# An antibody Fv against ribosomal protein bL17

The starting design was an antibody Fv modelled against large ribosomal subunit protein bL17, where it straddled a helical patch and an acidic loop. Residues are numbered sequentially along each chain, without an antibody numbering scheme.

Target: MRHRHGLRKLNRTSSHRLAMLRNMSNSLIEHEVIKTTLPKAKELRKVVEPLITLGKKPSLANRRLAFNRLRDRDSVTKLFEVLGPRYATRPGGYLRVLKFGFRVGDNAPMALVELLDRPEVEEVEVQEAE

Starting design: VH: QVQLKQSGPGLVQPSQSLSITCTVSGFSLTDANVHWVRQSPGKGLEWLGVIRSSGSTRYNTPFTSRLSINKDNSKSQVFFKMNSLQSNDTAIYYCARTFSKYSYAFGYWGQGTLVTVSA VL: DILLTQSPVILSVSPGERVSFSCRASQSIQNHLHWYQQRTNGSPRLLIKYPSFLEDGIPSRFSGSGSGTDFTLSINSVESEDIADYYCQQFKRYPFTFGAGTKLELK

Co-folded model of the target and the binder:
């Protein structure tokens, strides 16, 4: 074993990352457009697209699965009532990651993450996500 | 069960104001958006505007100068007011709820209020 | 404003026949379209969310398809309770607009 047996990984770092991805998932579902770093945007896509696929097949079991991952009732409601039907005939690729400059200070590459095929609204406020 | 019940006058004189109250039950006005749609022989179904769960509003452009939509969350009431009615405003007026604050599908409708503006 | 053109204006059919309702948008609305049924003296009733997602409680004889500018509602075997007006509605952008409707009647 390359790693010493009995050494503990910092669960705080892993739990922080999972909580961050859950919070970003809830934010993307609610606002449909968010701004975050490019690496986080790519990870977020891997988490959210399976959730949208789950939302296409409404059942009590699938709602429970989505709630276990999102822990937010409003997000689960929107997933099954809105996003699932929106993408019912699309096999995948429900969101897009667009490069969006660099953050002041650390020069981190930034991205917009957006759900496709959104209805156009008069005004959309982009949420900053960590 | 979700219900929307409408009240208000059926006959209105020209240049007068129309007021319709939509009383809702089975849900909170903080959880859904309420839209107003009218139906007339000349223009068919016509979207008039929305009051959102947040209280923000959006009106169809021809009506922005004379339409006001308000609500009282504690009384479960939505108030539709339109000023300066003319004969071409004769229609059935509906309030309608979307399934949730994120939806644009009108899943629940009031019974309609026939409004006649005398010529 | 996005114009929705429904055709035909009237469909006259016998019970058990298959019928189709057409809705054409003046510009692409992607899949942002709903279908409604309205019986005489009734309020509109949501049938289909987006082009093809049947609302709960709607019989499986109803179906929908399409994207972009061309959309179809179908009833594979018409029943007498299906006598109504049928409307499409776009929600791609404000103002939301409706088609003029297609009346379904029995011969």
């Amino acid at each position: 074993m390359r790693h010493r047996h009995g050494l503990r990984k910092l669960n705080r770092t892993s739990s922080h990352r999972l909580a961050m991805l859950r919070n970003m998932s809830n934010s993307l579902i609610e606002h449909e457009v968010i701004k975050t770093t490019l690496p986080k945007a790519k990870e977020l896509r891997k988490v959210v697209e399976p959730l949208i696929t789950l939302g296409k097949k409404p059942s009590l079991a699938n709602r429970r699965l989505a709630f276990n991952r999102l822990r937010d009732r409003d997000s689960v409601t929107k997933l099954f009532e809105v996003l699932g039907p929106r993408y019912a005939t699309r096999p995948g690729g429900y969101l897009r990651v667009l490069k969006f400059g660099f953050r002041v200070g650390d020069n981190a590459p930034m991205a917009l993450v957006e759900l496709l095929d959104r209805p156009e609204v008069e005004e959309v406020e982009v949420q900053e996500a960590e | 069960q979700v219900q929307l019940k409408q009240s208000g006058p059926g006959l209105v004189q020209p240049s007068q104001s129309l007021s319709i109250t939509c009383t809702v039950s089975g849900f909170s006005l903080t959880d859904a958006n309420v839209h107003w749609v009218r139906q007339s022989p000349g223009k068919g179904l016509e979207w008039l505007g929305v009051i959102r769960s947040s209280g923000s509003t959006r009106y169809n452009t021809p009506f922005t100068s004379r339409l006001s939509i308000n609500k009282d969350n504690s009384k479960s009431q939505v108030f539709f007011k339109m000023n300066s009615l003319q004969s071409n405003d004769t229609a059935i007026y509906y309030c309608a709820r979307t399934f949730s604050k994120y939806s644009y599908a009108f899943g629940y409708w009031g019974q309609g209020t026939l409004v006649t503006v005398s010529a | 404003d996005i114009l929705l053109t429904q055709s035909p204006v009237i469909l006259s059919v016998s019970p058990g026949e298959r019928v189709s309702f057409s809705c054409r948008a003046s510009q692409s609305i992607q899949n942002h379209l709903h279908w409604y049924q309205q019986r005489t003296n009734g309020s509109p009733r949501l049938l289909i969310k987006y082009p093809s997602f049947l609302e709960d409680g709607i019989p499986s004889r109803f179906s929908g398809s399409g994207s972009g500018t061309d959309f179809t509602l179908s009833i594979n075997s018409v029943e007498s309770e299906d006598i109504a007006d049928y409307y499409c509605q776009q929600f791609k952008r404000y103002p939301f607009t409706f088609g003029a409707g297609t009346k379904l009647e029995l011969k």

On the helical patch, heavy-chain Y102 rested against target K78, and light-chain K49 formed a salt bridge with target E81. Light-chain Y50 covered target P85 and R86, light-chain F53 met target P58 and P85, and light-chain N31 hydrogen-bonded to the backbone of target R86. Light-chain Q30, H32, K92 and R93 held the target loop from D117 to E120, while heavy-chain R58 paired with target E122.

All structures and binding outcomes described here were predicted by a model, not measured. Each variant was made from the current lead, the best design up to that point, and compared with it.

## The helical patch and the loops around it

The first variant, light-chain Y50D with R93Y, was predicted to diminish binding. In CDR-L2, the short aspartate still reached target P85 but lost R86, and the bridge from light-chain K49 to target E81 disappeared. In CDR-L3, Y93 lay against target E120 as arginine had, leaving light-chain position 50 the likelier source of trouble.

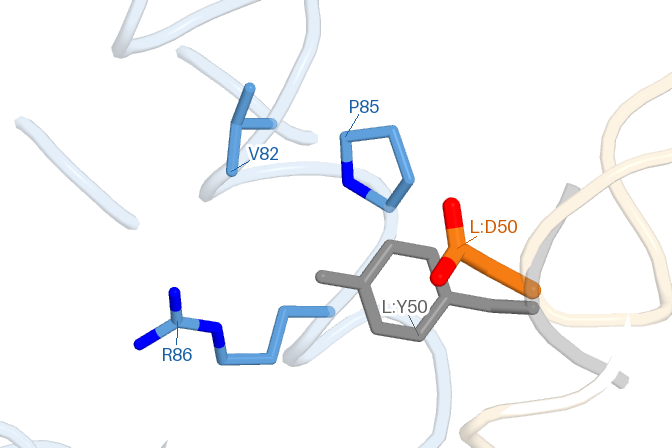
Light-chain Y50D beside target V82, P85 and R86, with the old side chain in gray, the new one in orange and target residues in blue. Dashes in these pictures mark polar contacts in a single prediction; only those that persist from model to model count as bonds in the text.

Heavy-chain K101W and Y104A, together with light-chain N31L, were far inferior by the score, and the complex could not be modelled reliably. The two CDR-H3 residues had made little contact, whereas light-chain N31 had supplied a hydrogen bond that a leucine side chain cannot make. That loss may have contributed, but the cause remained uncertain.

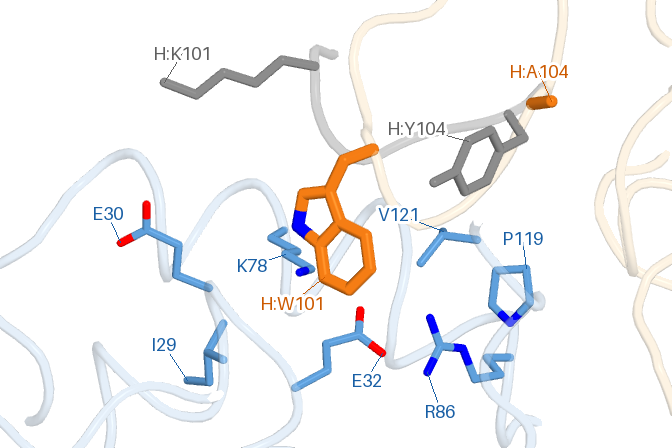
Heavy-chain K101W and Y104A, laid onto the earlier design's pose, near target E30, K78, P119 and V121.

With light-chain Y50A, F91V and K92G, the modelled interface deteriorated sharply. Alanine lost target R86, and valine stayed peripheral. Glycine kept the backbone hydrogen bond to target E120 but had no side chain to replace the lysine's packing and salt bridge. Light-chain Q30 also lost its hydrogen bond to target D117. Thinning both halves of the site at once probably explained the size of the decline.

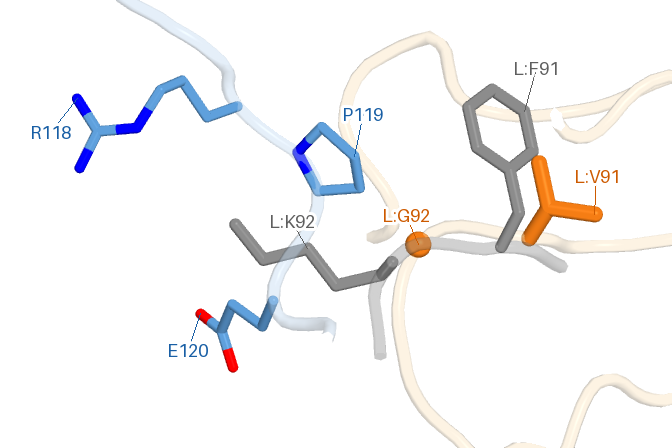
Light-chain K92G and F91V beside target R118, P119 and E120.

## CDR-H3 beside target K78

Heavy-chain Y102K with light-chain N31I was expected to hurt. The tyrosine ring had given target K78 an uncharged surface to lie against, while lysine brought a second positive charge close to it, although it also reached target E122. Isoleucine gave up the hydrogen bond to the backbone of target R86. Either change could have been responsible.

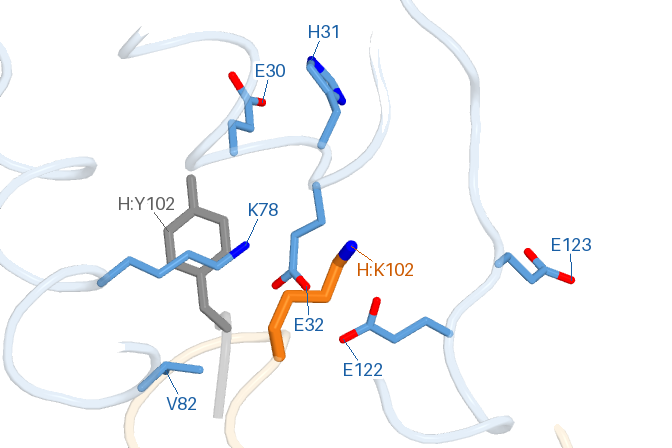
Heavy-chain Y102K among target E30, E32, K78 and E122.

Pairing heavy-chain R58K with Y102R gave a variant inferior by the score. In CDR-H2, K58 lost the salt bridge to target E122. Heavy-chain R102 gained one to target E32 but again placed positive charge near target K78. The new ion pair apparently did not repay those costs.

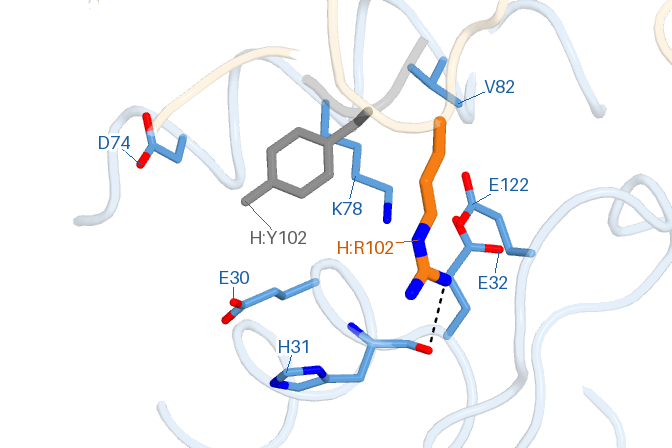
Heavy-chain Y102R among target E30, E32, D74 and K78.

## The light chain along the acidic loop and target P85

Light-chain Q30D and K92Y were predicted to boost binding, and this variant became the current lead. Tyrosine surrendered the salt bridge to target E120, but it lay across target P119 and E120, and its backbone now hydrogen-bonded to both E120 and V121. Heavy-chain S100 gained a hydrogen bond to target E81 as light-chain K49 lost its bridge there. In CDR-L1, D30 traded a hydrogen bond with target D117 for a like-charge approach, so the tyrosine seemed the likelier benefit, though it was not tested alone.

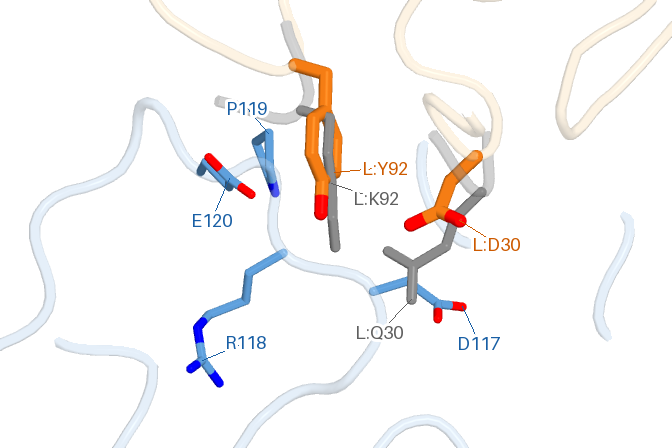
Light-chain K92Y and Q30D along target D117, R118, P119 and E120.

The modelled interface deteriorated with heavy-chain F99L and light-chain Y50M. Leucine, like phenylalanine, only grazed target E81, and methionine retained both target P85 and R86. The contacts did not explain this result, although a flexible chain may fit that surface less well than a flat ring.

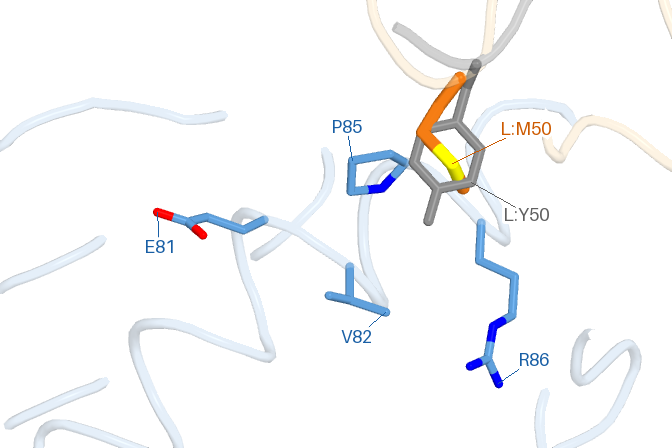
Light-chain Y50M beside target E81, V82, P85 and R86.

Light-chain D30Q with F53I proved superior by the score, and both mutations were carried forward. The restored glutamine sat against target D117 without a competing negative charge. Isoleucine kept target P85 but released A88, and light-chain H32 lost a hydrogen bond to the target backbone. Relief of repulsion was a plausible reason for the gain, but the two mutations were not separated.

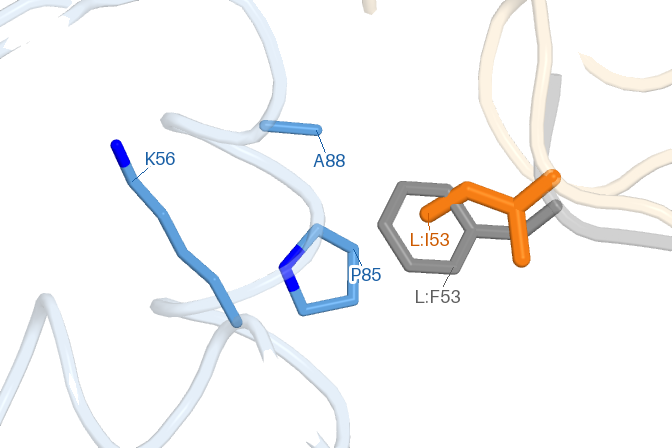
Light-chain F53I near target K56, P85 and A88.

## CDR-H3 between helix and loop

Heavy-chain S100Y, combined with light-chain Q30N and Y50V, was expected to hurt badly. Tyrosine spread over target T77, K78, E81 and V82 but sacrificed the serine's hydrogen bond to E81, and neighbouring heavy-chain K101 and Y102 lost their hold on target D74. Asparagine scarcely reached target D117, and valine lost target R86. The added bulk apparently could not make up for these losses.

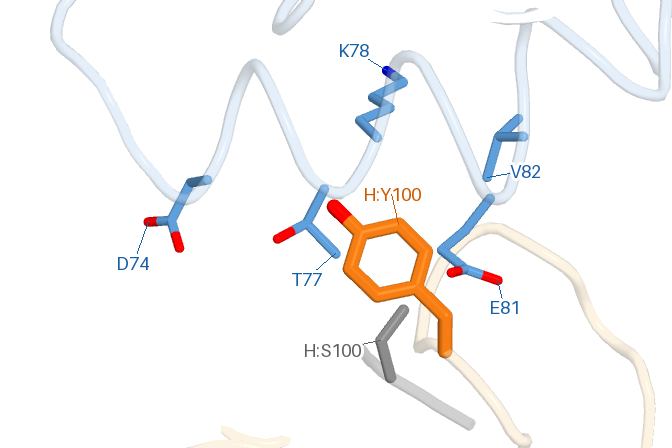
Heavy-chain S100Y beside target D74, T77, K78, E81 and V82.

With heavy-chain A32V and Y104K plus light-chain P51A, the modelled interface improved, and all three entered the current lead. Heavy-chain position 104 exchanged packing against target V121 for a salt bridge with target E122, and heavy-chain Y102 gained contact with target T77. The other two positions had no stable target contact before or after. A lysine suits this acidic loop and offered the simplest explanation, although the other mutations might have adjusted the CDR shapes.

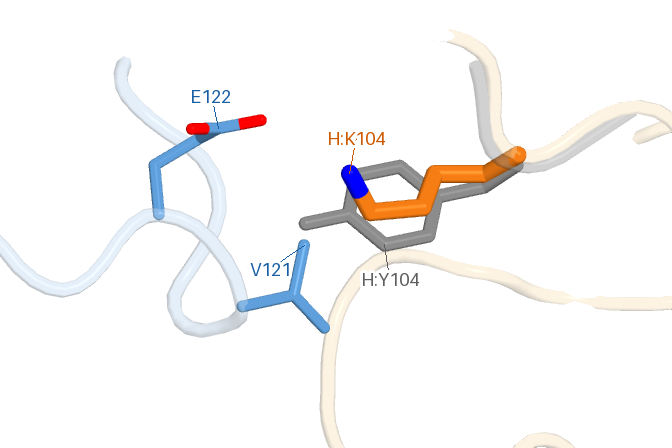
Heavy-chain Y104K beside target V121 and E122.

Heavy-chain F99K with light-chain N31D was predicted to diminish binding greatly, and no dependable placement of the Fv emerged. Heavy-chain F99 had only brushed target E81, while light-chain N31 had by now been hydrogen-bonding to the backbone of target P85. Aspartate lacks the amide donor of asparagine, and lysine might have unsettled CDR-H3, but neither idea could be checked.

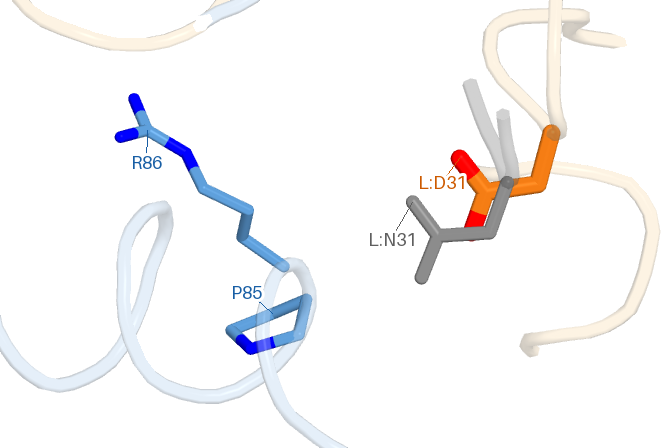
Light-chain N31D near target P85 and R86.

## CDR-L3 and the aromatic contacts

Heavy-chain D31E and light-chain R93Y left predicted binding essentially unchanged, so the current lead was kept. Heavy-chain position 31 remained off the interface, and tyrosine leaned on target E120 as arginine had. Nearby contacts were reshuffled without net benefit, suggesting that light-chain position 93 did not need a charge.

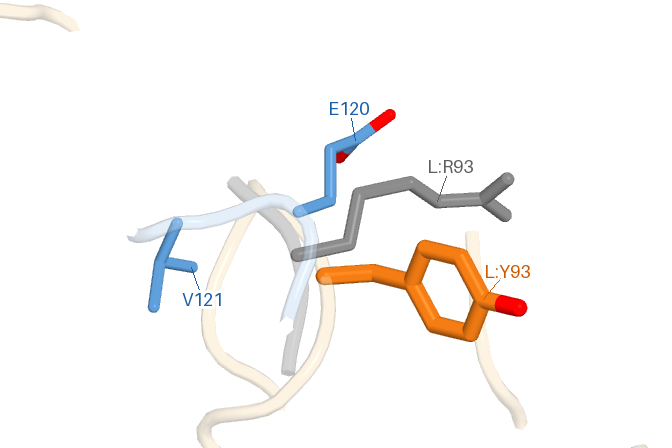
Light-chain R93Y beside target E120 and V121.

A variant carrying heavy-chain S100R with light-chain Y92L and Y94W was markedly inferior by the score. Its binding geometry was too uncertain to interpret. The replaced residues had engaged target E81 and the stretch from P119 to V121, so both halves of the site may have been disturbed.

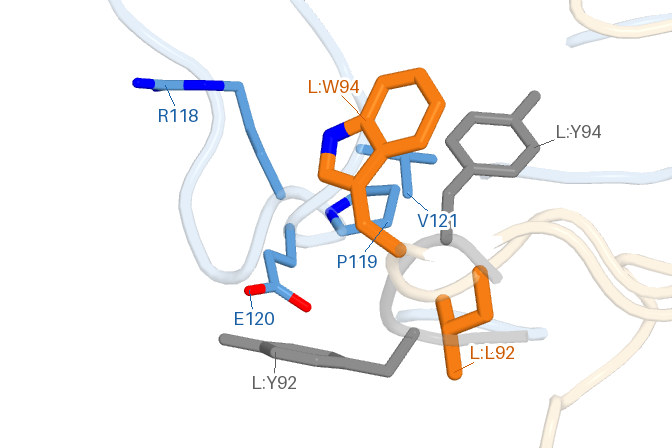
Light-chain Y92L and Y94W near target R118, P119, E120 and V121.

Heavy-chain Y102S with light-chain F91L made the modelled interface deteriorate severely. The tyrosine had hydrogen-bonded to target E30 and lain along target D74, T77 and K78, whereas serine kept only D74 and K78. The Fv shifted, and heavy-chain S100 and K101 lost their polar links to target E81 and D74. Light-chain position 91 was marginal in both forms, so the missing tyrosine was the more visible cause, though F91 may have supported the Fv internally.

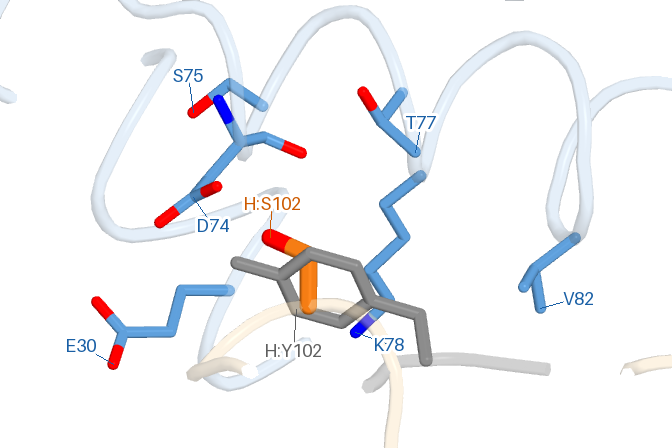
Heavy-chain Y102S among target E30, D74, T77 and K78.

Light-chain Y92F and Y94P were expected to hurt. Phenylalanine kept target P119 and the backbone bond to E120, but lost its packing against E120 and the bond to V121. Proline gave up the contact that light-chain Y94 had made with target V121. Because proline also constrains the backbone, the missing hydroxyl could not be singled out.

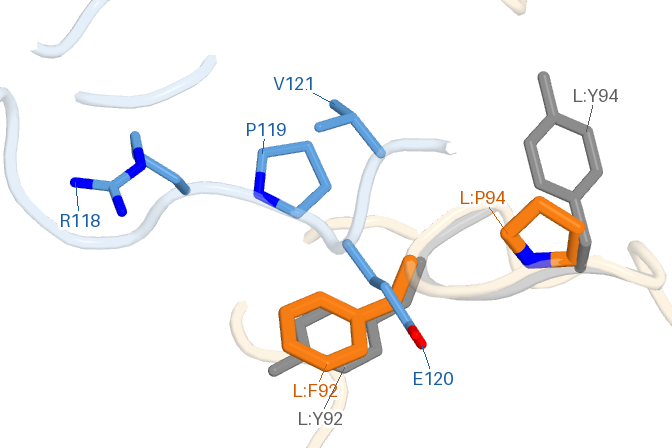
Light-chain Y92F and Y94P along target R118, P119, E120 and V121.

Predicted binding diminished steeply with light-chain Y50L and F96S. Leucine left target P85 and R86 and only skimmed E81 and V82, while serine lost a faint contact with target V121. Hydrogen bonds from heavy-chain S100 to target E81 and from light-chain Y92 to target V121 also vanished, suggesting a disturbance well beyond the mutated sites.

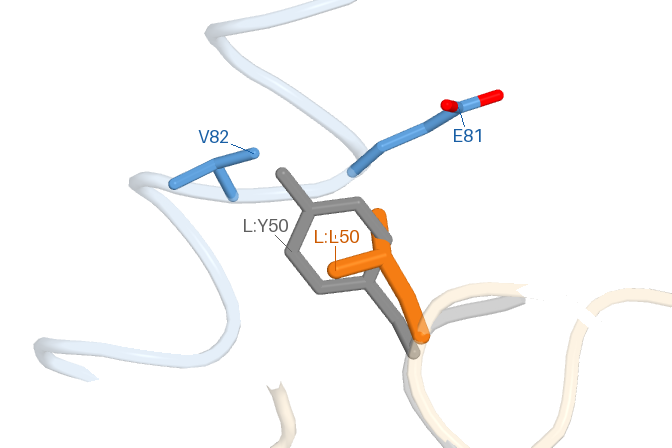
Light-chain Y50L near target E81 and V82, with the old binder laid onto the new pose.

Heavy-chain F99L with light-chain Y92K was inferior by the score. Leucine made no lasting target contact. Lysine kept the backbone bond to target E120 and added a hydrogen bond to the backbone of target R118, but lost the ring's packing and the bond to V121. This mirrored the earlier gain with light-chain K92Y and strengthened the case for tyrosine.

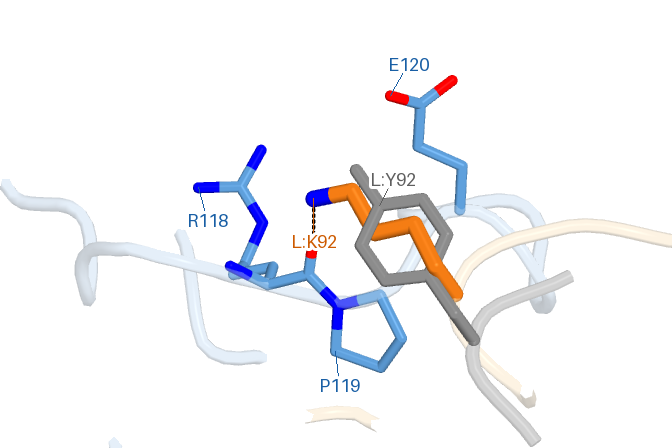
Light-chain Y92K beside target R118, P119 and E120.

## The whole interface

The best design carried heavy-chain A32V and Y104K with light-chain P51A, F53I and K92Y. It was far superior to the start by the score, and its interface was predicted with confidence.

Final design: VH: QVQLKQSGPGLVQPSQSLSITCTVSGFSLTDVNVHWVRQSPGKGLEWLGVIRSSGSTRYNTPFTSRLSINKDNSKSQVFFKMNSLQSNDTAIYYCARTFSKYSKAFGYWGQGTLVTVSA VL: DILLTQSPVILSVSPGERVSFSCRASQSIQNHLHWYQQRTNGSPRLLIKYASILEDGIPSRFSGSGSGTDFTLSINSVESEDIADYYCQQFYRYPFTFGAGTKLELK

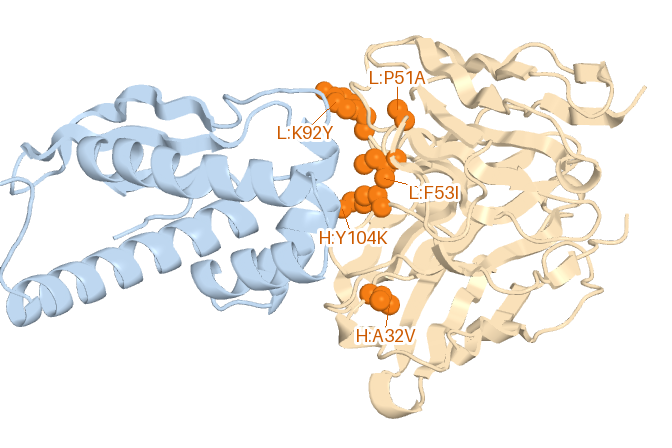
The final complex, with the target in pale blue, the binder in pale orange and side chains that differ from the start as orange spheres.

Since mutations always came in groups, preferences at single positions remained inferences. On the helical patch, the predictions favored tyrosine at heavy-chain 102, reaching target E30, D74, T77 and K78, and tyrosine at light-chain 50, covering target P85 and R86. Around these they favored small hydrogen-bonding residues, heavy-chain S100 and light-chain N31, with heavy-chain K101 opposite target D74.

Along the acidic loop, they favored a neutral glutamine at light-chain 30, tyrosine at light-chain 92 with its backbone paired to target E120 and V121, and tyrosine at light-chain 94 against target V121. Positive charge fitted at heavy-chain K104 and R58, which finished opposite target E122 and E123, respectively. The predictions argued against positive charge beside target K78, negative charge beside target D117, bulky residues at heavy-chain 100, and replacing the tyrosines that spanned the site.